The starting design was a nanobody that lay against a coil-containing protein from an unclassified Caudoviricetes phage, using both its CDR loops and one side of its framework.

Target sequence: MNIAEAKEALQQGKRLTHLYFTDEEWVQGVTKLGTTYYLFEDGCRCSPSMFWKTRYDGAWDCGWSEVSA

Starting nanobody: EVQLVESGGGVVQPGGSLRLSCAASGFTLSIYASYWYRQAAGIERELIAAILPGGDTAYVDSVKGRFTISRDNSENTMYLQMNSLRAEDTGLYYCARDKVPRRGGPLSRRGLSWGQGTLVTVSS

The two are predicted to dock like this:
């Protein structure tokens, strides 16, 4: 999936991985009180805007996939 | 031998300013995306500011307009200028680096290389 598809999946609370992630690494959208943040496998978090602004090269626009929660 | 060492934390009154430093050794800071995180007591670490290899910056909304991330390539050091500090800015501040140059990875503890943290306390 591409970035647009990945953004939508995370907004729905899905857990995703990417080709640049290792097998144990994932990001999940978490929505509380109408606000979504991104949660990582070890408890770190960031805002959606910060996450996507730091995806620097074009290879991020492919290679996203859903993983089981 | 990759090492990140934070400094510049301290106690400051609301409305005050602090400048944090992150001295890097064992790698060239400017070819990696670099980050500031903060962690308040009982809360997970949150990404608050980023500087990319090309020099572009990004901030979380709660610090935008108050904090400025910068990098001095000749000193191999990253900075966080914090102005108009508030009580909710209290916490441990960590600098971190992507593990792979010129691209990103997960923004998790194991996906990054970390410093030891510097404490900032904002109290009236």
């Amino acid at each position: 999936m591409n970035i647009a598809e990945a953004k939508e999946a995370l907004q729905q609370g899905k857990r995703l991985t990417h080709l640049y992630f290792t097998d144990e690494e994932w990001v999940q959208g978490v929505t509380k009180l109408g606000t979504t943040y991104y949660l990582f496998e070890d408890g770190c978090r960031c805002s959606p805007s910060m996450f996507w602004k730091t995806r620097y090269d074009g290879a991020w626009d492919c290679g996203w996939s859903e993983v089981s929660a | 031998e990759v090492q990140l060492v934070e400094s510049g934390g301290g106690v400051v009154q609301p409305g005050g300013s602090l400048r944090l430093s992150c001295a890097a050794s064992g790698f060239t800071l400017s070819i990696y995306a670099s980050y500031w995180y903060r962690q308040a007591a009982g809360i997970e670490r949150e990404l608050i500011a980023a500087i990319l290899p090309g020099g572009d910056t990004a901030y979380v909304d709660s610090v935008k307009g108050r904090f400025t991330i910068s990098r001095d390539n000749s000193e191999n050091t990253m900075y966080l200028q914090m102005n108009s500090l508030r009580a909710e800015d209290t916490g441990l501040y960590y600098c971190a680096r992507d593990k792979v140059p010129r691209r990103g990875g997960p923004l998790s503890r194991r996906g990054l290389s970390w410093g030891q943290g510097t404490l900032v306390t904002v109290s009236s």

All structures and rankings here came from computational prediction, and none from experiment. Residues are numbered sequentially along each chain, not by an antibody scheme.

The nanobody's framework residues R45 and L47 paired backbone to backbone with the target's strand at its own R45. CDR1 and CDR2 rested around target M50, K53 and T54. CDR3 ran across the target's aromatic Y20, F21, F40 and F51 and on to its acidic loops, which carry E24, E25, E41 and D42. Each mutant was made from the best nanobody so far, called the template.

The first mutant combined R103G, L107E and S108T in CDR3. R103 had rested on target Y20, L107 on target F40 and F51, and S108 on target F40 with a hydrogen bond to E41. It ranked worse and could not be placed reliably. Lost packing against the aromatic rings is a possible cause, but there were no contacts to check.

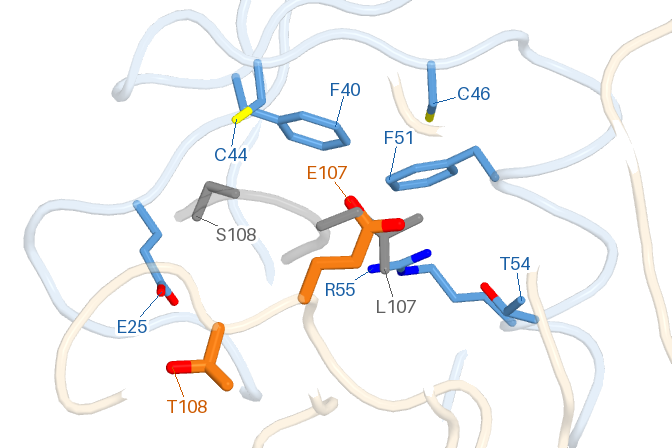
L107E and S108T near target E25, F40 and F51, with old side chains gray, new ones orange and target residues blue. Each close-up shows one of several predicted models, with close polar atoms joined by dashes; the text goes by what most predictions agree on, which may be fewer bonds.

P106R, L107E and R109S came next, replacing that leucine, a proline lying on target F21, E25 and F40, and an arginine against target D42 and C44. The ranking hardly moved, and the start remained the template. R106 formed a salt bridge with target D42, E107 lay on target F21, and S109 still touched D42. The new arginine may have offset the other losses.

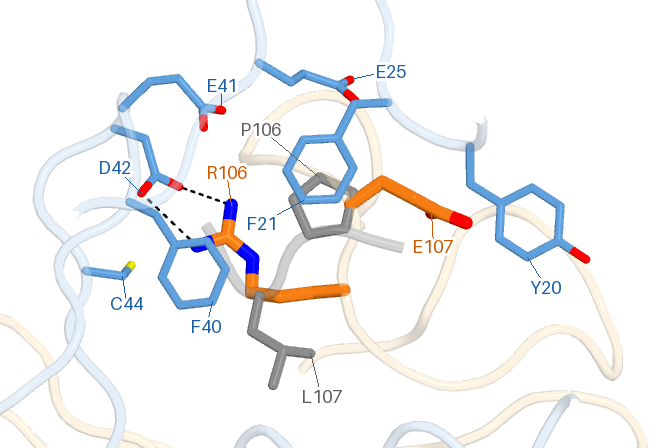
L107E and P106R near target F21, F40 and D42, with the old binder overlaid on the new pose.

A33I and R102G changed a CDR1 alanine with no lasting contact and a CDR3 arginine that only grazed target Y56 and D57. This mutant ranked better and became the template. I33 packed against target T54, which the binder's L52 released, while G102 just brushed target D57. Isoleucine plausibly suited the threonine's methyl group, though either swap could have supplied the gain.

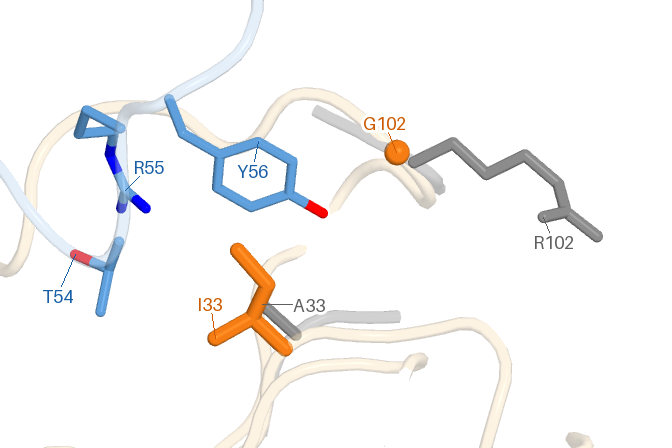
A33I and R102G with target T54, R55 and Y56.

Y35Q, L107F and R109M were then made together. Y35 had touched target T54 and hydrogen-bonded to R55, L107 had nestled among target F40, F51 and R55, and R109 had held target D42 and C44. The result ranked worse. Neither Q35 nor F107 kept a steady contact, and M109 merely skimmed target D42, suggesting that CDR1 and CDR3 had both loosened.

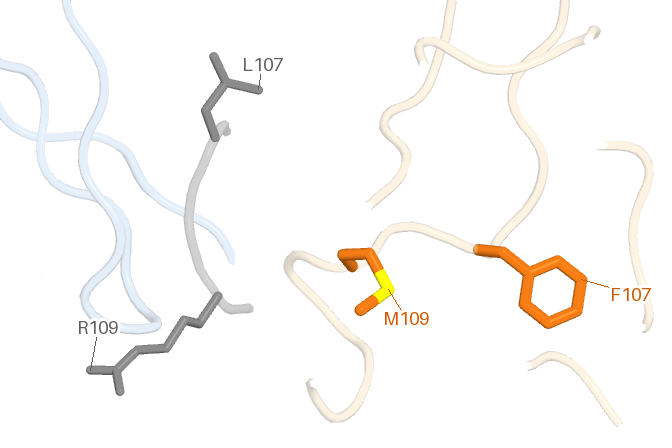
L107F and R109M, with the old binder superimposed on the new pose.

Another mutant carried I31T, I33Y and P106G. I31 had no regular partner, I33 sat on target T54, and P106 covered target F21, E25 and F40. It ranked better, and all three swaps were carried forward. The new residues touched the target lightly at most, but the backbones of binder L107 and S108, and the serine's hydroxyl, now hydrogen-bonded to target E25. Glycine may have freed the loop to face that carboxylate, although its effect was not isolated.

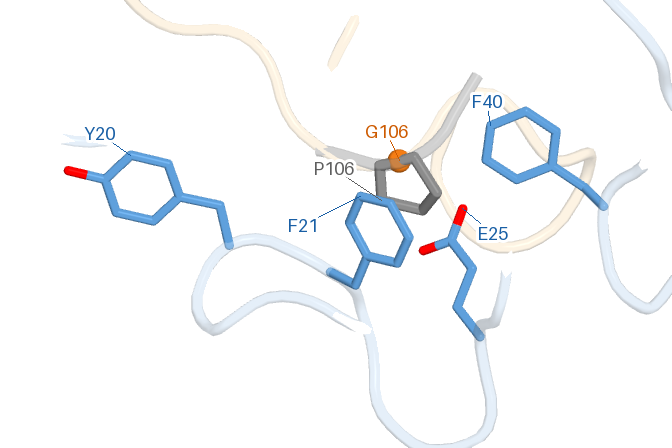
P106G beside target Y20, F21, E25 and F40.

G104E, G105Q and R109T followed. G104 had hovered near target Y20, R55 and W60, the G105 backbone had bonded to target R55, and R109 had lain on target D42 and C44. This combination ranked far worse. E104 made a salt bridge to target R55, Q105 reached the backbone of target Y20, and T109 kept the arginine's partners. However, binder Y35 and D98 lost their bonds to R55, and L107 its bond to target E25, so the new contacts apparently came at the expense of established ones.

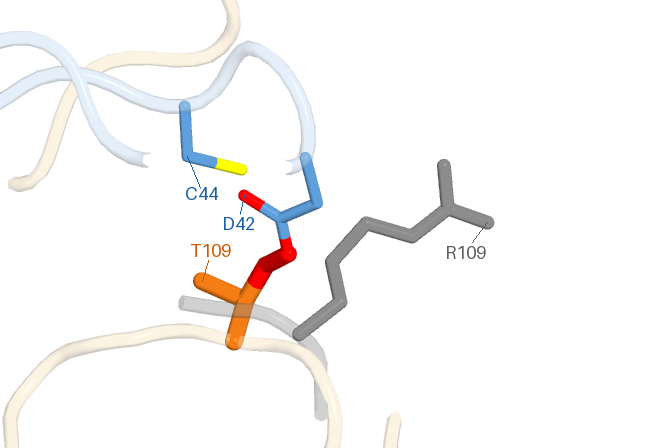
R109T next to target D42 and C44.

Y35W and L107F enlarged two side chains, the tyrosine bonded to target R55 and the leucine among target F40, F51 and R55. The pair ranked far worse. W35 only grazed target T54, while F107 kept its packing and added target C46. Binder D98 and R110 lost salt bridges to target R55 and E41, respectively, so the extra bulk may have disturbed nearby polar contacts.

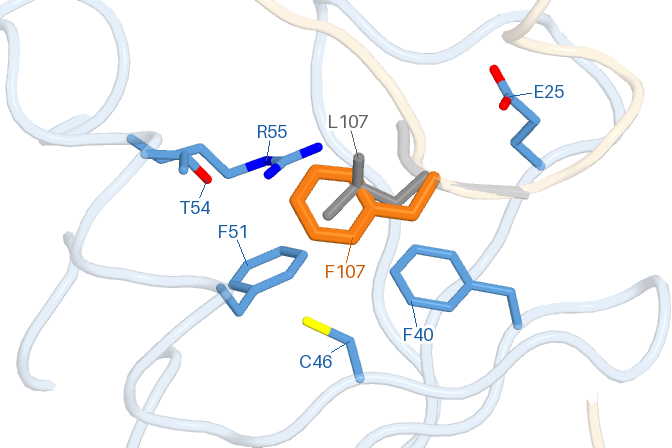
L107F among target F40, C46, F51 and R55.

R103G and S108T removed the arginine on target Y20 and added a methyl group to the serine bonded to target E25 and E41. The ranking was far worse. G103 made a backbone bond to target W60 and T108 kept the side-chain bonds, but binder positions 107 and 108 both lost their backbone bonds to E25. Either a branched residue at 108 or a looser 103 could have altered the loop's path.

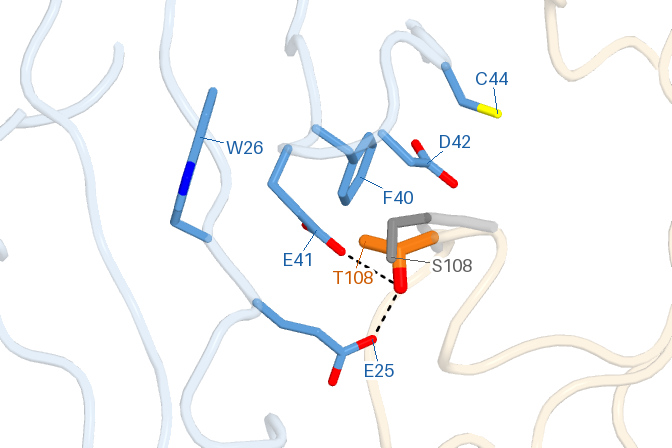
S108T with target E25, F40 and E41.

R103H, S108T and G111R changed the residues on target Y20 and E41 again, along with a glycine at the edge of target T22 and E25. This mutant also ranked far worse. H103 stayed on Y20 and R111 formed a salt bridge with E25, but T108 made none of the serine's hydrogen bonds. The backbone pairing between the two chains' R45 residues also went, so the disturbance seems to have spread to the framework.

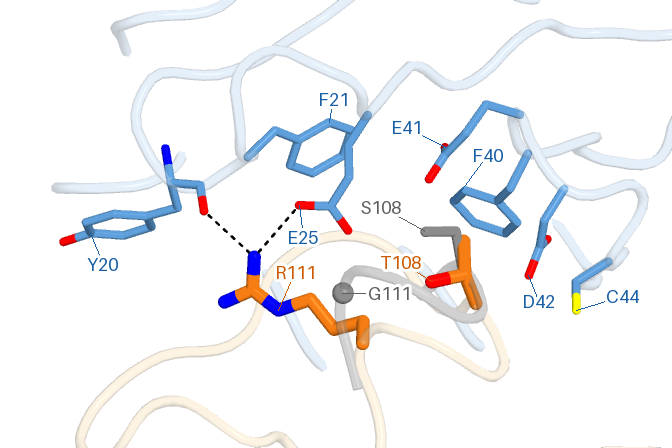
S108T and G111R near target Y20, E25, F40 and D42.

G104H, L107D and S108V replaced the glycine near target Y20, the leucine on target F40 and F51, and the serine bonded to target E25 and E41. They ranked far worse, with no dependable pose. Valine lacks the hydroxyl, and aspartate would bring negative charge to an aromatic patch bordered by acids, either of which might have contributed.

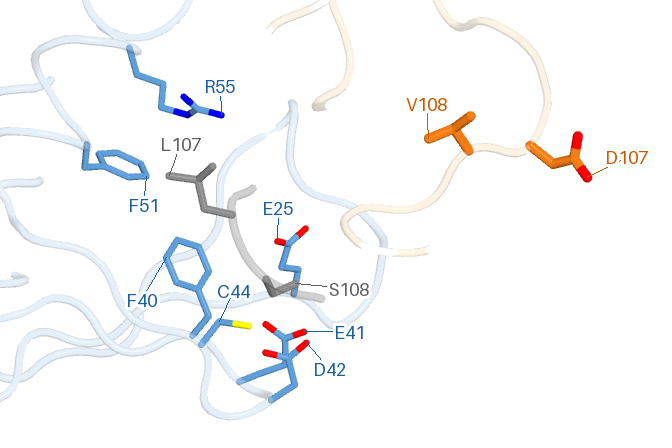
L107D and S108V laid onto the earlier pose, near target E25, F40, E41 and F51.

Next were D98I, R103S and S108L. D98 had formed a salt bridge with target R55, R103 had leaned on target Y20, and S108 had bonded to target E25 and E41. The mutant ranked far worse, and its placement was uncertain. Neither isoleucine nor leucine can make those polar side-chain contacts, which may be part of the reason.

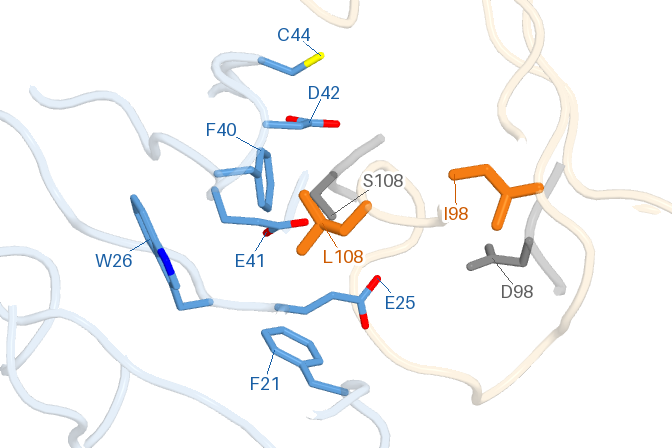
S108L and D98I with target E25, F40 and E41.

R103M, G106I and R110Y altered the arginine on target Y20, the glycine skirting the target's aromatic patch, and the arginine paired with target E24 and E41. Again the ranking was far worse, and no trustworthy pose emerged. The loop had probably given up useful positive charge, flexibility, or both.

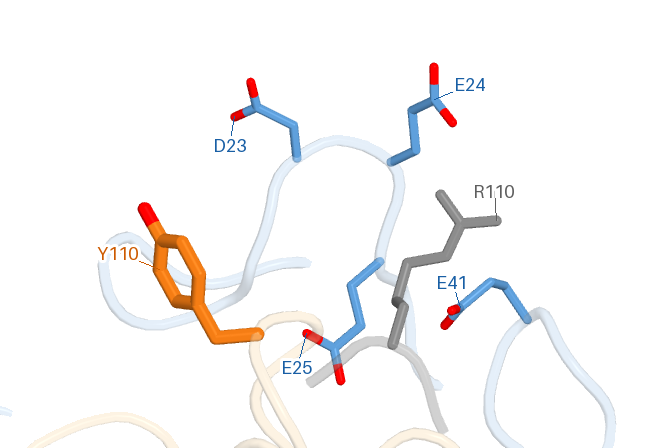
R110Y placed on the earlier pose, beside target D23, E24, E25 and E41.

G106P, R109G and G111A exchanged two glycines that lightly touched target E25 and the arginine on target D42 and C44. This set ranked far worse. P106 rested on target F21, G109 scarcely reached the arginine's partners, and A111 held nothing steadily. Binder L107 lost its backbone bond to target E25, consistent with proline restricting the loop.

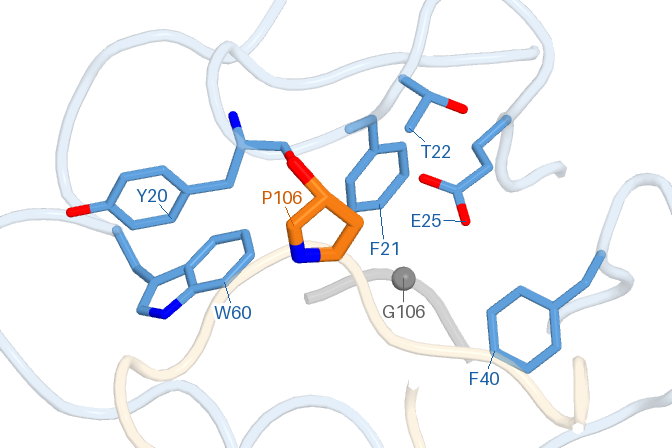
G106P near target Y20, F21, E25 and F40.

Y33I, R103D and G106P took away the tyrosine brushing target T54 and R55, the arginine on target Y20, and the glycine near target F21. The mutant ranked far worse, and its pose shifted. I33 and D103 had no stable contacts, P106 lay on Y20, and binder Y35, D98 and G105 all lost their bonds to target R55. A stiffer, more acidic CDR3 likely fitted this surface poorly.

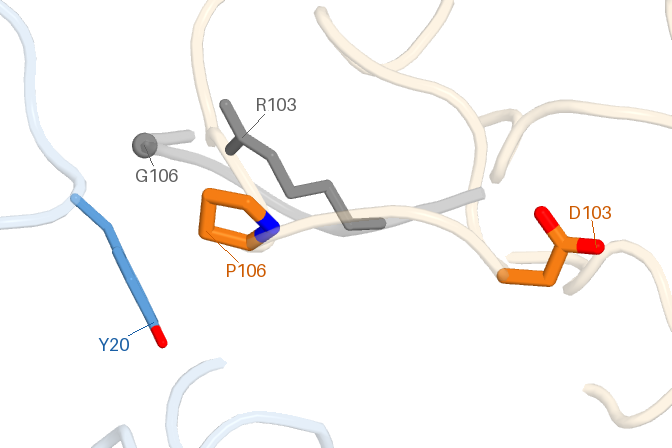
G106P and R103D by target Y20, with the old binder overlaid on the new pose.

T31I, Y33I and A58D involved only CDR1 and CDR2. T31 had no steady contact, Y33 lay at the fringe of target T54 and R55, and A58 touched target K53. This mutant ranked better and took over as the template. I31 remained free, I33 packed against target T54, and D58 lay on target M50 and K53. In CDR3, L107 added target C46 and R110 added target T22, although D98 lost its salt bridge to target R55. Aspartate may complement the lysine's charge, but no salt bridge appeared there, and the credit cannot be divided among the swaps.

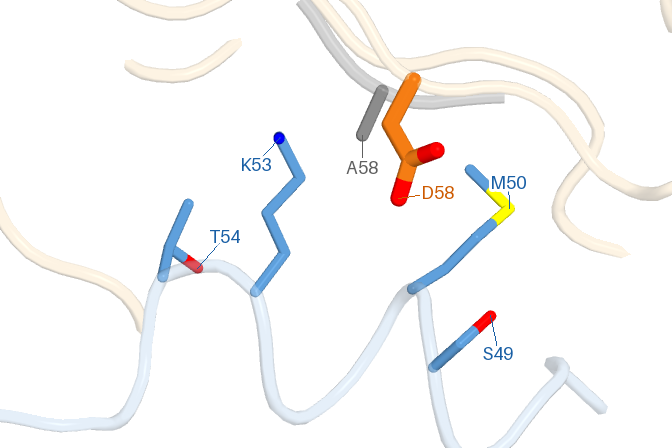
A58D against target S49, M50, K53 and T54.

I33Y, D58A and R109S then replaced the isoleucine on target T54, the aspartate on target M50 and K53, and an arginine that now formed a salt bridge with target D42. The outcome was a worse ranking. Y33 only skimmed T54, A58 kept just K53, and S109 hydrogen-bonded to D42 without the charge pairing or the packing on target C44. Several modest losses may have added up.

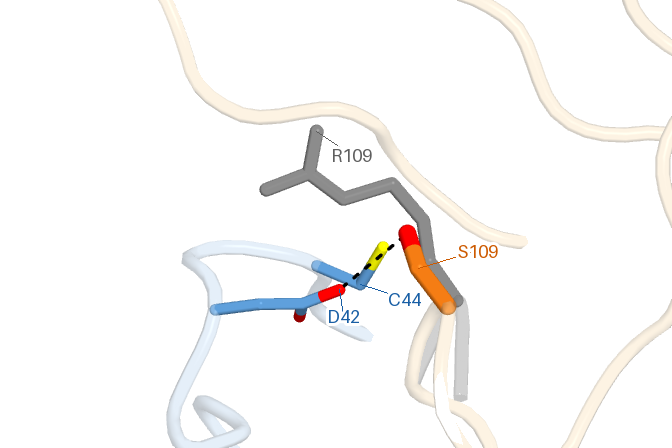
R109S beside target D42 and C44.

R103G and S108T were tried on this template too, where R103 still lay on target Y20 and S108 still bonded to target E25 and E41. They ranked far worse, this time without a reliable pose. The revised CDR1 and CDR2 apparently could not compensate for this pair.

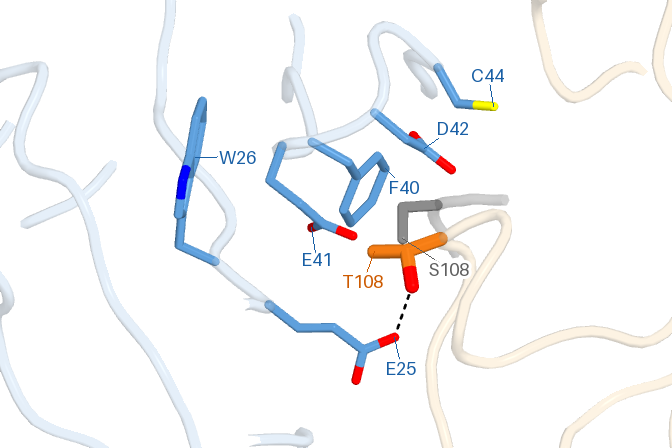
S108T near target E25, W26, F40 and E41.

L107W, S108I and G111R put larger residues in place of the leucine on target F40, C46, F51 and R55, the serine bonded to target E25 and E41, and the glycine near target T22. The mutant ranked far worse. W107 and I108 made only glancing contacts, R111 found no steady partner, and binder R109 lost hydrogen bonds to target D42. The loop was presumably too bulky to settle into its site.

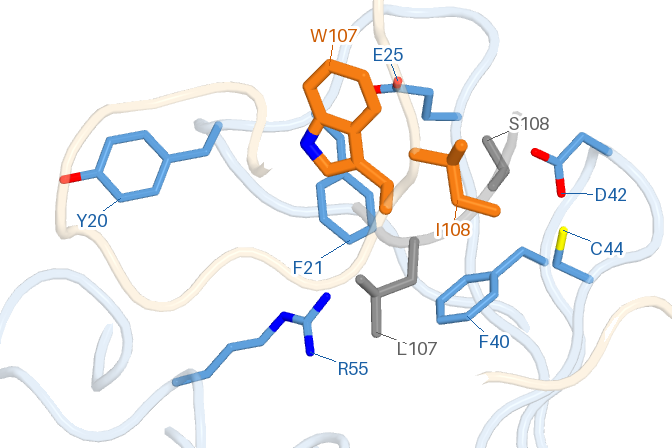
L107W and S108I with target E25, F40, D42 and R55.

G104F, G105A and R109T changed the glycine near target Y20 and W60, the glycine bonded to target R55, and the arginine on target D42 and C44. This combination ranked far worse. F104 lay on target Y56 and D57, A105 touched R55 without the backbone bond, and T109 bonded to D42. Binder R103 left target Y20, and L107 lost target F40 and its bond to E25, suggesting that side chains at the glycine positions had rerouted the loop.

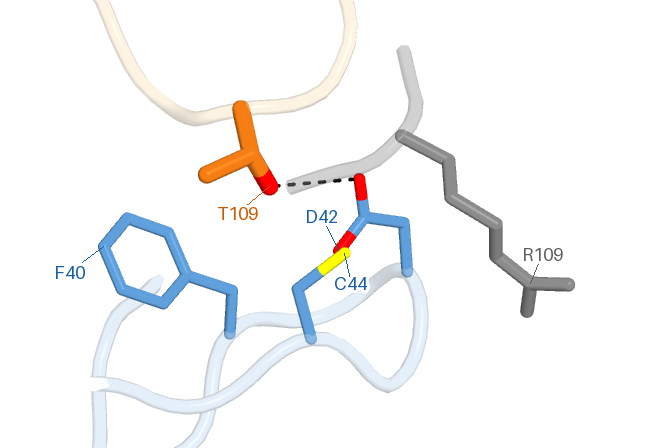
R109T near target F40, D42 and C44, with the old binder superimposed on the new pose.

The best design overall was the template produced by T31I, Y33I and A58D. It differed from the start by A33I, A58D, R102G and P106G, ranked far better than the start, and had a confidently predicted interface.

Final nanobody: EVQLVESGGGVVQPGGSLRLSCAASGFTLSIYISYWYRQAAGIERELIAAILPGGDTDYVDSVKGRFTISRDNSENTMYLQMNSLRAEDTGLYYCARDKVPGRGGGLSRRGLSWGQGTLVTVSS

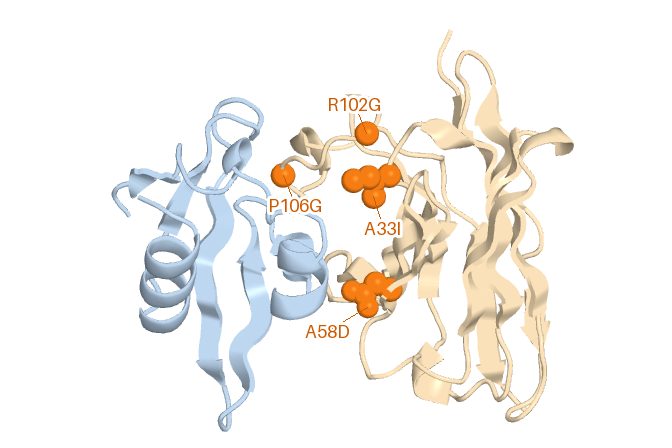
The final complex, with the target pale blue, the binder pale orange and side chains that differ from the start as orange spheres.

Since every mutant carried several swaps, the preferences at single positions remain inferences. Above all, the predictions favored a CDR3 that matched an aromatic patch with an acidic rim. That meant a medium-sized aliphatic L107 on target F40, C46 and F51, and a small hydroxyl-bearing S108 bonded to target E25 and E41. It also meant arginines at 103, 109 and 110, the first on target Y20, the second paired with target D42, and the third with target E24 and E41. Glycines at 104 to 106 appeared to let the binder's backbone reach target R55 and E25. Outside CDR3, the favored design put a branched hydrophobic I33 on target T54 and an acidic D58 by target M50 and K53, and kept the backbone pairing of framework R45 and L47 with the target's strand.

The predictions disfavored combinations that placed aromatic bulk at binder position 107, replaced Y35, R103 or S108, added side chains at 104, 105 or 111, or stiffened 106 again. Losing L107 and R109 was tolerated only when an arginine arrived at 106. New salt bridges often appeared in mutants that ranked worse, so on this target the predictions favored preserving the shape and backbone hydrogen bonds of CDR3 over adding contacts at their expense.